# A nanobody against a Curtobacterium HIT family protein

Target sequence: MPTDCVFDDVPRASRLVEDGLVVALLDVNPVSPGHSLVVPKRHVVSWFEATADEVAAMTRLVRALKLVLDDRYRPDGYNVGFNDGSAAGQTVFHAHLHVIPRYGGDVPDPAGGIRHTVPGRGYYSPGTRPSHP

Starting nanobody sequence: QVQLVESGGGLVQAGDSLRLSCAASGLTVSDSVTGWFRQAPGREREFVASISEDESTVYGTDSVKGRFAISRDNAKNTMYLQMNSLKPEDTAVYYCAAIHLSPREPSPTYWGQGTQVTVSS

Co-folded model of the target and the binder:
Amino acid sequence: MPTDCVFDDVPRASRLVEDGLVVALLDVNPVSPGHSLVVPKRHVVSWFEATADEVAAMTRLVRALKLVLDDRYRPDGYNVGFNDGSAAGQTVFHAHLHVIPRYGGDVPDPAGGIRHTVPGRGYYSPGTRPSHP
Amino acid sequence: QVQLVESGGGLVQAGDSLRLSCAASGLTVSDSVTGWFRQAPGREREFVASISEDESTVYGTDSVKGRFAISRDNAKNTMYLQMNSLKPEDTAVYYCAAIHLSPREPSPTYWGQGTQVTVSS
């Protein structure tokens, strides 16, 4: 293999948008139509170790990427986040921001969103409130 | 009602310059992420450039970077795309797009009607 990391040499045809520091591409294992990744070009394992310029560039690229995804897929919403560290499910050790388009009705009850990464803890469970007489 | 109206397209020769304008009403460009897309016949619309509320810019490909410049005039509520050193592969309908950065709710993407740019060799 030319590299040990799939994000070190992102093929030009796979790039949706990019600038000098960051690139966006479709996930090859998407969970929804348009599921994309925003990735620093420098091999950095953790989002928390990205430079201030890289963080700013990733943020700008996510906004440009939203224009692209809205055009192509017309989603009703997004989940955006990192898996940082093995305990959070990171399996490719090159920071990559997931941008996951969501569509009305794609799950029965989307409440909780990213909270469902801890199974069973996604939905809110408000306590019993006193009843009115 | 949000409206985006492009102008400034036309027929030019390779190597020429054009400046496209996108006049906005119903949203404020300085509170928006605004950008340009283009669509050649039979192809999907492709991202060209965007400018955020803080005036930071993103360009779609290396082939347009350095030749195209996105900017805006907040007083005129208008966004621009300066296109230099035009090539036949730049021939397309150019659309402006905007996402208003609302604190209350997600904004849909708004689109203009497009302006034709044709670059002959």

The site on this HIT family protein was mostly one helical face. Target L61, A64, L67 and V68, with V17 from a strand, formed a hydrophobic patch bordered by basic R60, R63 and K66 and acidic E18, D19, D70 and D71. The nanobody covered the patch with framework F37 and F47, met target D71 with R45 and W111, and reached the rest of the helix through its CDR loops.

All structures and effects here came from computation rather than experiment. Each mutant was built on the incumbent, the best design up to that point, and every change was in the nanobody. Numbering runs sequentially along each chain, without an antibody scheme.

## CDR2 and the hydrophobic patch

In S50R + Y59D, both changes fell in CDR2, where S50 had grazed target A64 and L67, and Y59 had brushed target E18. When evaluated, the pair badly hurt predicted binding. No reliable pose emerged. Arginine may have been too bulky against the helix, and aspartate may have been repelled by target E18.

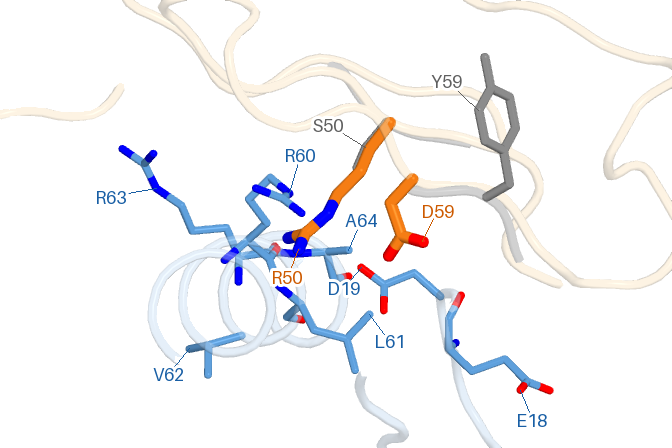
S50R + Y59D laid onto the incumbent's pose near target E18, R63 and A64, with old side chains gray, new ones orange and target residues blue. Only one of the repeated predictions is pictured each time, with dashes for its possible hydrogen bonds; the text goes by what most predictions agree on, which may be fewer bonds.

S50N + Y59F + T109P changed the same lightly engaged positions along with CDR3 T109, which had rested against target D70 and hydrogen-bonded to it. The calculations indicated that this strongly disfavored complex formation. The nanobody could not be placed with confidence. Proline lacks threonine's hydroxyl and constrains the backbone, a plausible cost, though inseparable from the other changes.

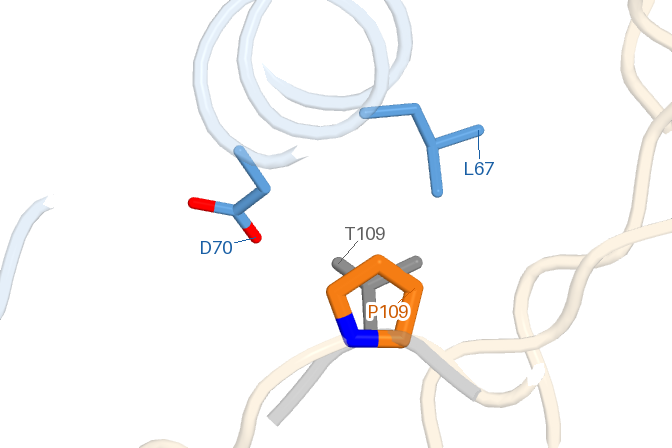
T109P beside target L67 and D70.

V33A + V58D replaced a CDR1 valine lying against target R63 and a CDR2 valine nestled among target R60, L61 and A64. Applied to the incumbent, these changes were predicted to weaken binding greatly. There was no dependable complex to inspect, but burying a carboxylate beside leucine and alanine is usually expensive, and the smaller A33 may have given up packing too.

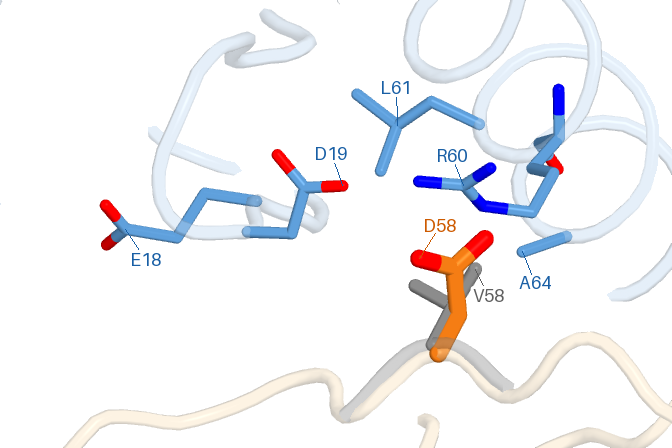
V58D laid onto the incumbent's pose among target R60, L61 and A64.

S50P + A97G altered CDR2 S50 and CDR3 A97, both in glancing contact with target L67. This mutant was expected to bind worse. P50 made no consistent contact, while G97 still skimmed target L67. Nanobody V33 gained packing against that leucine, and Y59 gained a backbone hydrogen bond with target E18, so the contacts did not readily explain the decline. Backbone strain or flexibility might have contributed.

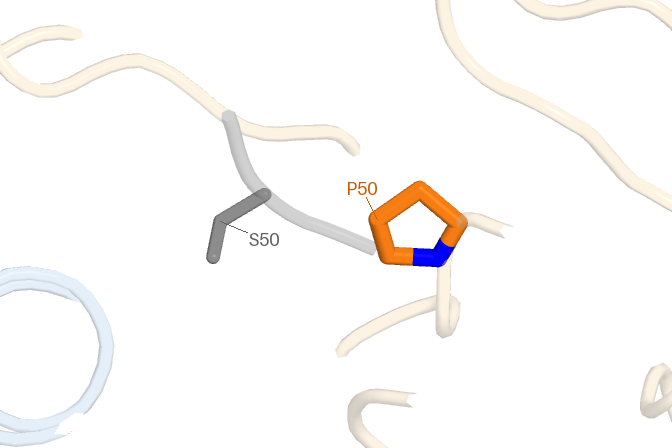
S50P, with the earlier nanobody laid onto the new pose.

## The charged rim of the helix

E53Y + S56H + T109S changed CDR2 E53, salt-bridged to target R63, and S56, which leaned on target R60, along with the threonine at target D70. Modelled binding suffered severely. With no trustworthy pose, I could only suspect the loss of the acid facing target R63.

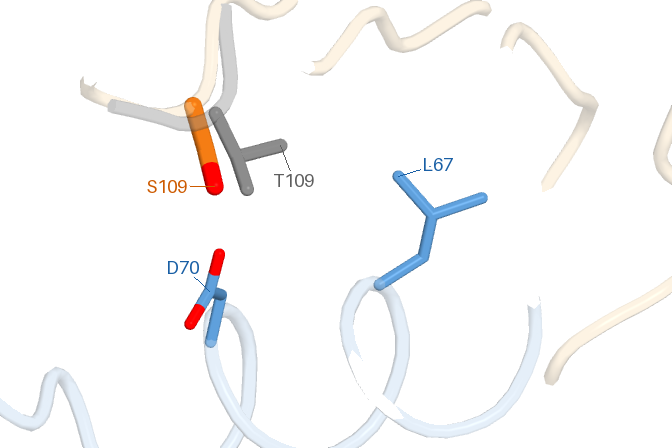
T109S laid onto the incumbent's pose near target L67 and D70.

E53D + V58I shortened that same acid and enlarged the valine touching target R60, L61 and A64. The calculations indicated that the pair favored complex formation, and it became the incumbent. D53 kept the salt bridge to target R63, and I58 packed against target L61 and A64, though no longer R60. Nanobody D62 also ceased to sit near the like-charged target E18. A snugger hydrophobic fit and less repulsion could account for the gain, but neither change was tested alone.

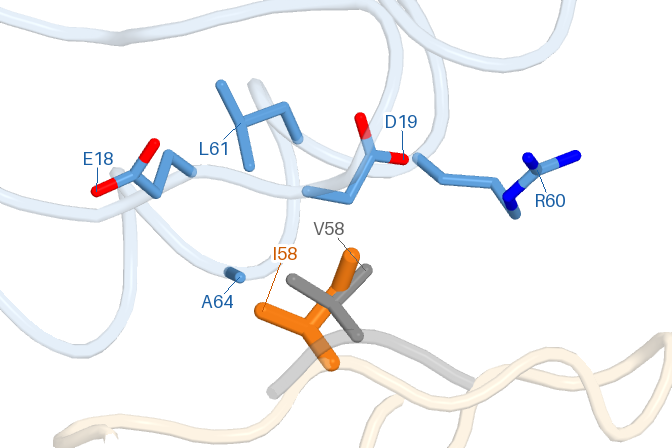
V58I among target R60, L61 and A64.

S52R + Y59E + L101K replaced a CDR2 serine hydrogen-bonded to target R63, the tyrosine brushing target E18, and a CDR3 leucine lying against that same arginine. On the new incumbent, the combination was predicted to disfavor binding heavily. No convincing complex formed. Positive charges around target R63 and an acid beside target E18 probably created repulsion at both spots.

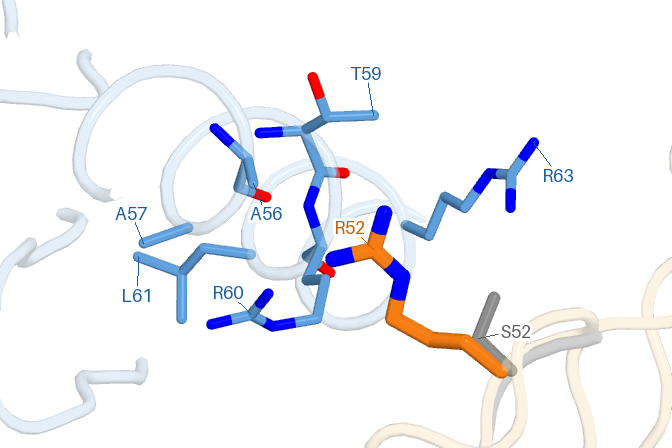
S52R laid onto the incumbent's pose near target T59, R60 and R63.

D53G + S107D + T109E removed the acid paired with target R63 and put acids into CDR3, where S107 had skimmed target K66 and T109 had bonded to target D70. This mutant was expected to bind far worse. Its placement was uncertain, but losing a salt bridge while setting glutamate against target D70 seemed a likely cause.

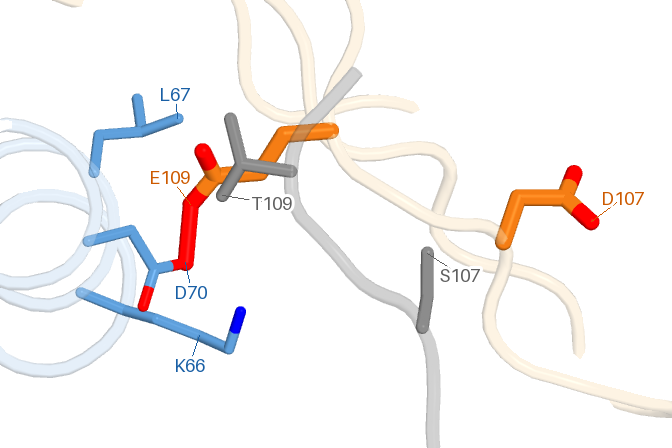
S107D + T109E near target K66, L67 and D70.

S56I + L101I + T109S changed the residues resting on target R60, R63 and D70, respectively. Evaluated together, they hurt predicted binding. I56 still lay against target R60, and S109 kept both packing and hydrogen bond at target D70, but I101 lost steady contact. An unfavorable approach of nanobody R45 to target R74 also disappeared, without rescuing the mutant. The lost packing at 101 was the most visible suspect, perhaps because isoleucine branches closer to the backbone.

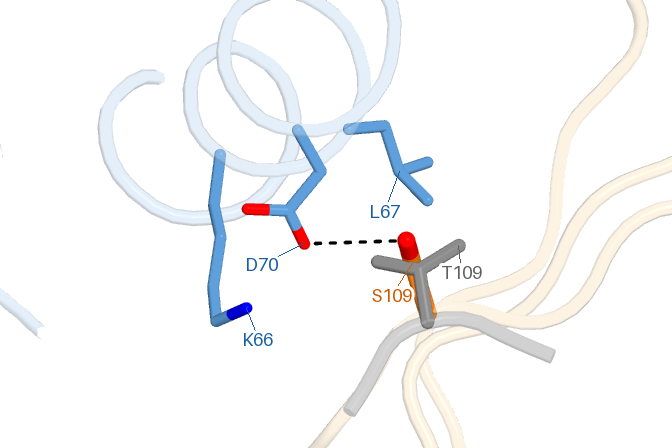
T109S beside target K66, L67 and D70.

D53P + I58G + T109S combined that same serine substitution at target D70 with changes to the partner of target R63 and the side chain covering target L61 and A64. By calculation, complex formation was strongly disfavored. No pose could be trusted. Since serine had preserved the contacts at 109 in the previous mutant, stripping CDR2 of an acid and a hydrophobic side chain was the likelier explanation.

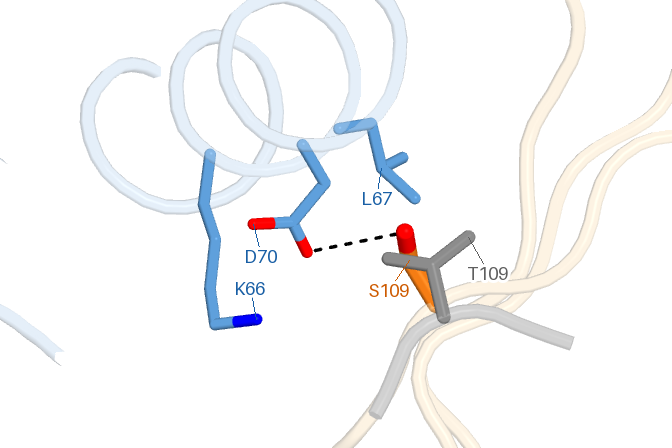
T109S with target K66, L67 and D70.

## The loops around target R60, K66 and L67

G35D + S50N + S56D changed CDR1 G35 and CDR2 S50, both just reaching target L67, plus the serine against target R60. Applied to the incumbent, the set was predicted to impair binding severely. The model gave no credible arrangement. An acid might suit target R60, but larger polar groups at 35 and 50 probably crowded the hydrophobic patch.

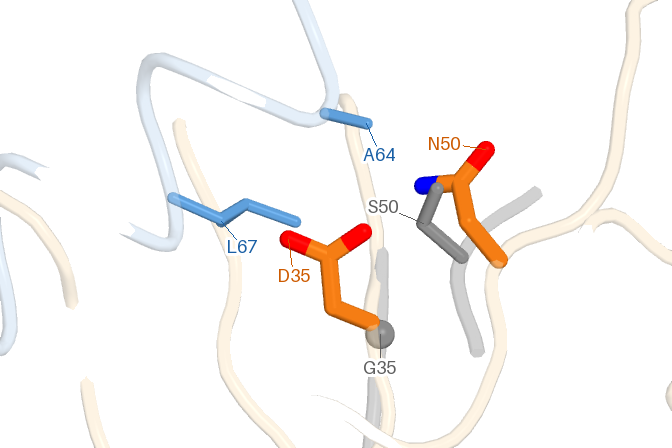
G35D + S50N laid onto the incumbent's pose beside target A64 and L67.

In T34M + S56N + P108E, only S56 had held a steady contact, with target R60; CDR1 T34 and CDR3 P108 had none. This mutant was predicted to bind better and took over as incumbent. N56 kept the packing and added a hydrogen bond to target R60, M34 lightly touched target L67, and E108 found no steady partner. An amide is a good acceptor for arginine, which may have helped, although the other changes could have contributed by shaping their loops.

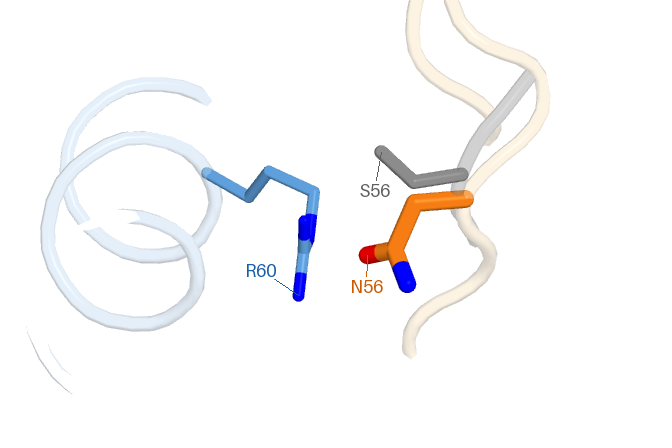
S56N beside target R60.

T57P + I99D + E105L changed CDR3 I99, which had packed against target K66 and L67, along with CDR2 T57 and CDR3 E105, neither in lasting contact. The calculations indicated more favorable complex formation, and all three changes were carried forward. D99 formed a salt bridge with target K66, despite lying near the like-charged target D70, while P57 and L105 remained unengaged. Nanobody D54, I58 and T109 gained packing against target R60, D19 and L67, respectively, and N56 lost its hydrogen bond. The benefit could have come from the new charge pair, a resettling of the loops, or both.

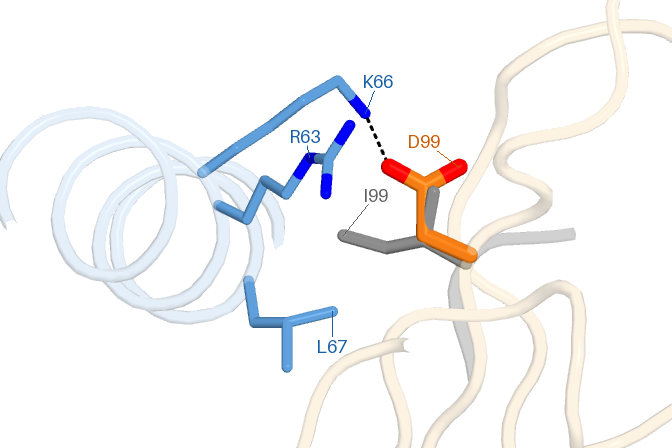
I99D near target R63, K66 and L67.

G35N + S52N + N56T altered the glycine grazing target L67, the serine bonded to target R63 and the asparagine lying on target R60. Added to the incumbent, these changes sharply reduced predicted binding. No well-defined complex resulted. As in the earlier enlargements at 35 and 52, there may have been too little room, though neither position was ever changed alone.

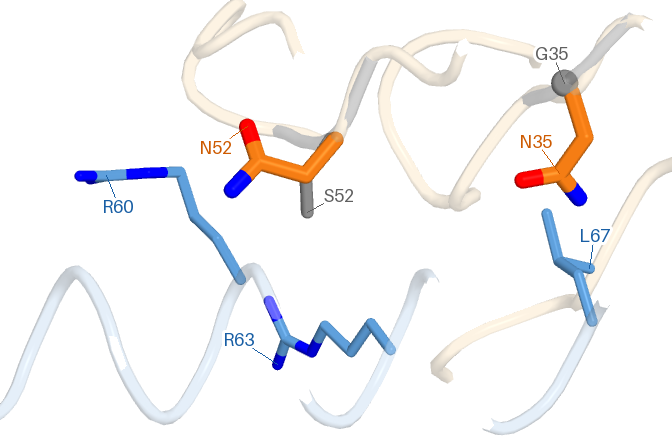
G35N + S52N laid onto the incumbent's pose near target R60, R63 and L67.

D54E + L101M lengthened a CDR2 acid that had packed and formed a salt bridge with target R60, and replaced the leucine on target R63. This mutant was expected to bind about as well, so the incumbent stayed. M101 preserved the packing, whereas E54 lost steady contact and I58 no longer packed against target D19. Either those contacts mattered little or methionine compensated for them.

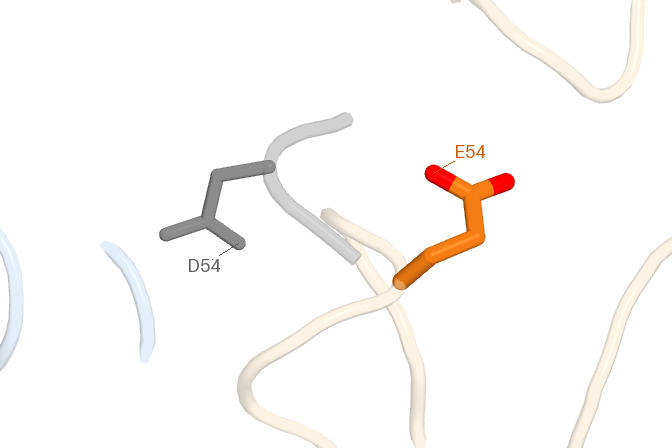
D54E, with the earlier nanobody laid onto the new pose.

## The interface as a whole

The best design carried E53D + V58I, T34M + S56N + P108E, and T57P + I99D + E105L. It was predicted to bind far better than the starting nanobody, with a confidently modelled interface that also paired nanobody D62 with target R12.

Final nanobody sequence: QVQLVESGGGLVQAGDSLRLSCAASGLTVSDSVMGWFRQAPGREREFVASISDDENPIYGTDSVKGRFAISRDNAKNTMYLQMNSLKPEDTAVYYCAADHLSPRLPSETYWGQGTQVTVSS

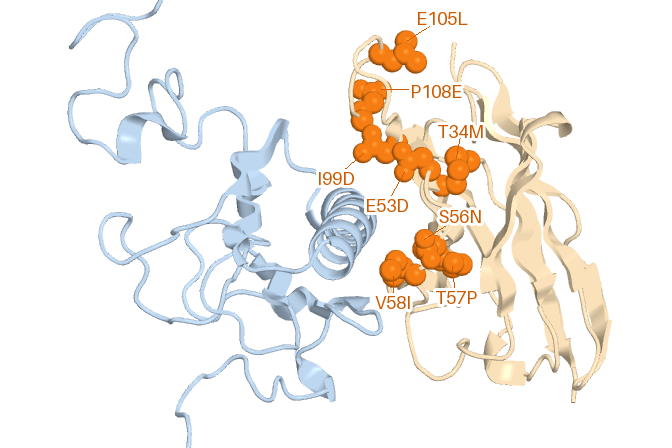
The final complex, with the target pale blue, the nanobody pale orange and side chains that differ from the start as orange spheres.

The predictions favored a binder that covered the hydrophobic patch and complemented its charged rim. Nanobody F37 and F47 covered the center, and R45 and W111 met target D71, though none of these was varied. The preferred design added hydrophobic V33 and I58, and surrounded target R63 with a small hydroxyl at 52, an acid at 53 and leucine at 101, where methionine appeared tolerable. It offered D54 and N56 to target R60, an acid at 99 to target K66, and a hydroxyl at 109 to target D70.

Because changes always came in groups, the individual preferences remain inferences. The predictions disfavored combinations that enlarged nanobody 35, 50 or 52, removed the acid at 53, the hydrophobic side chain at 58 or the hydroxyl at 109, or placed like charges against target R63 and E18.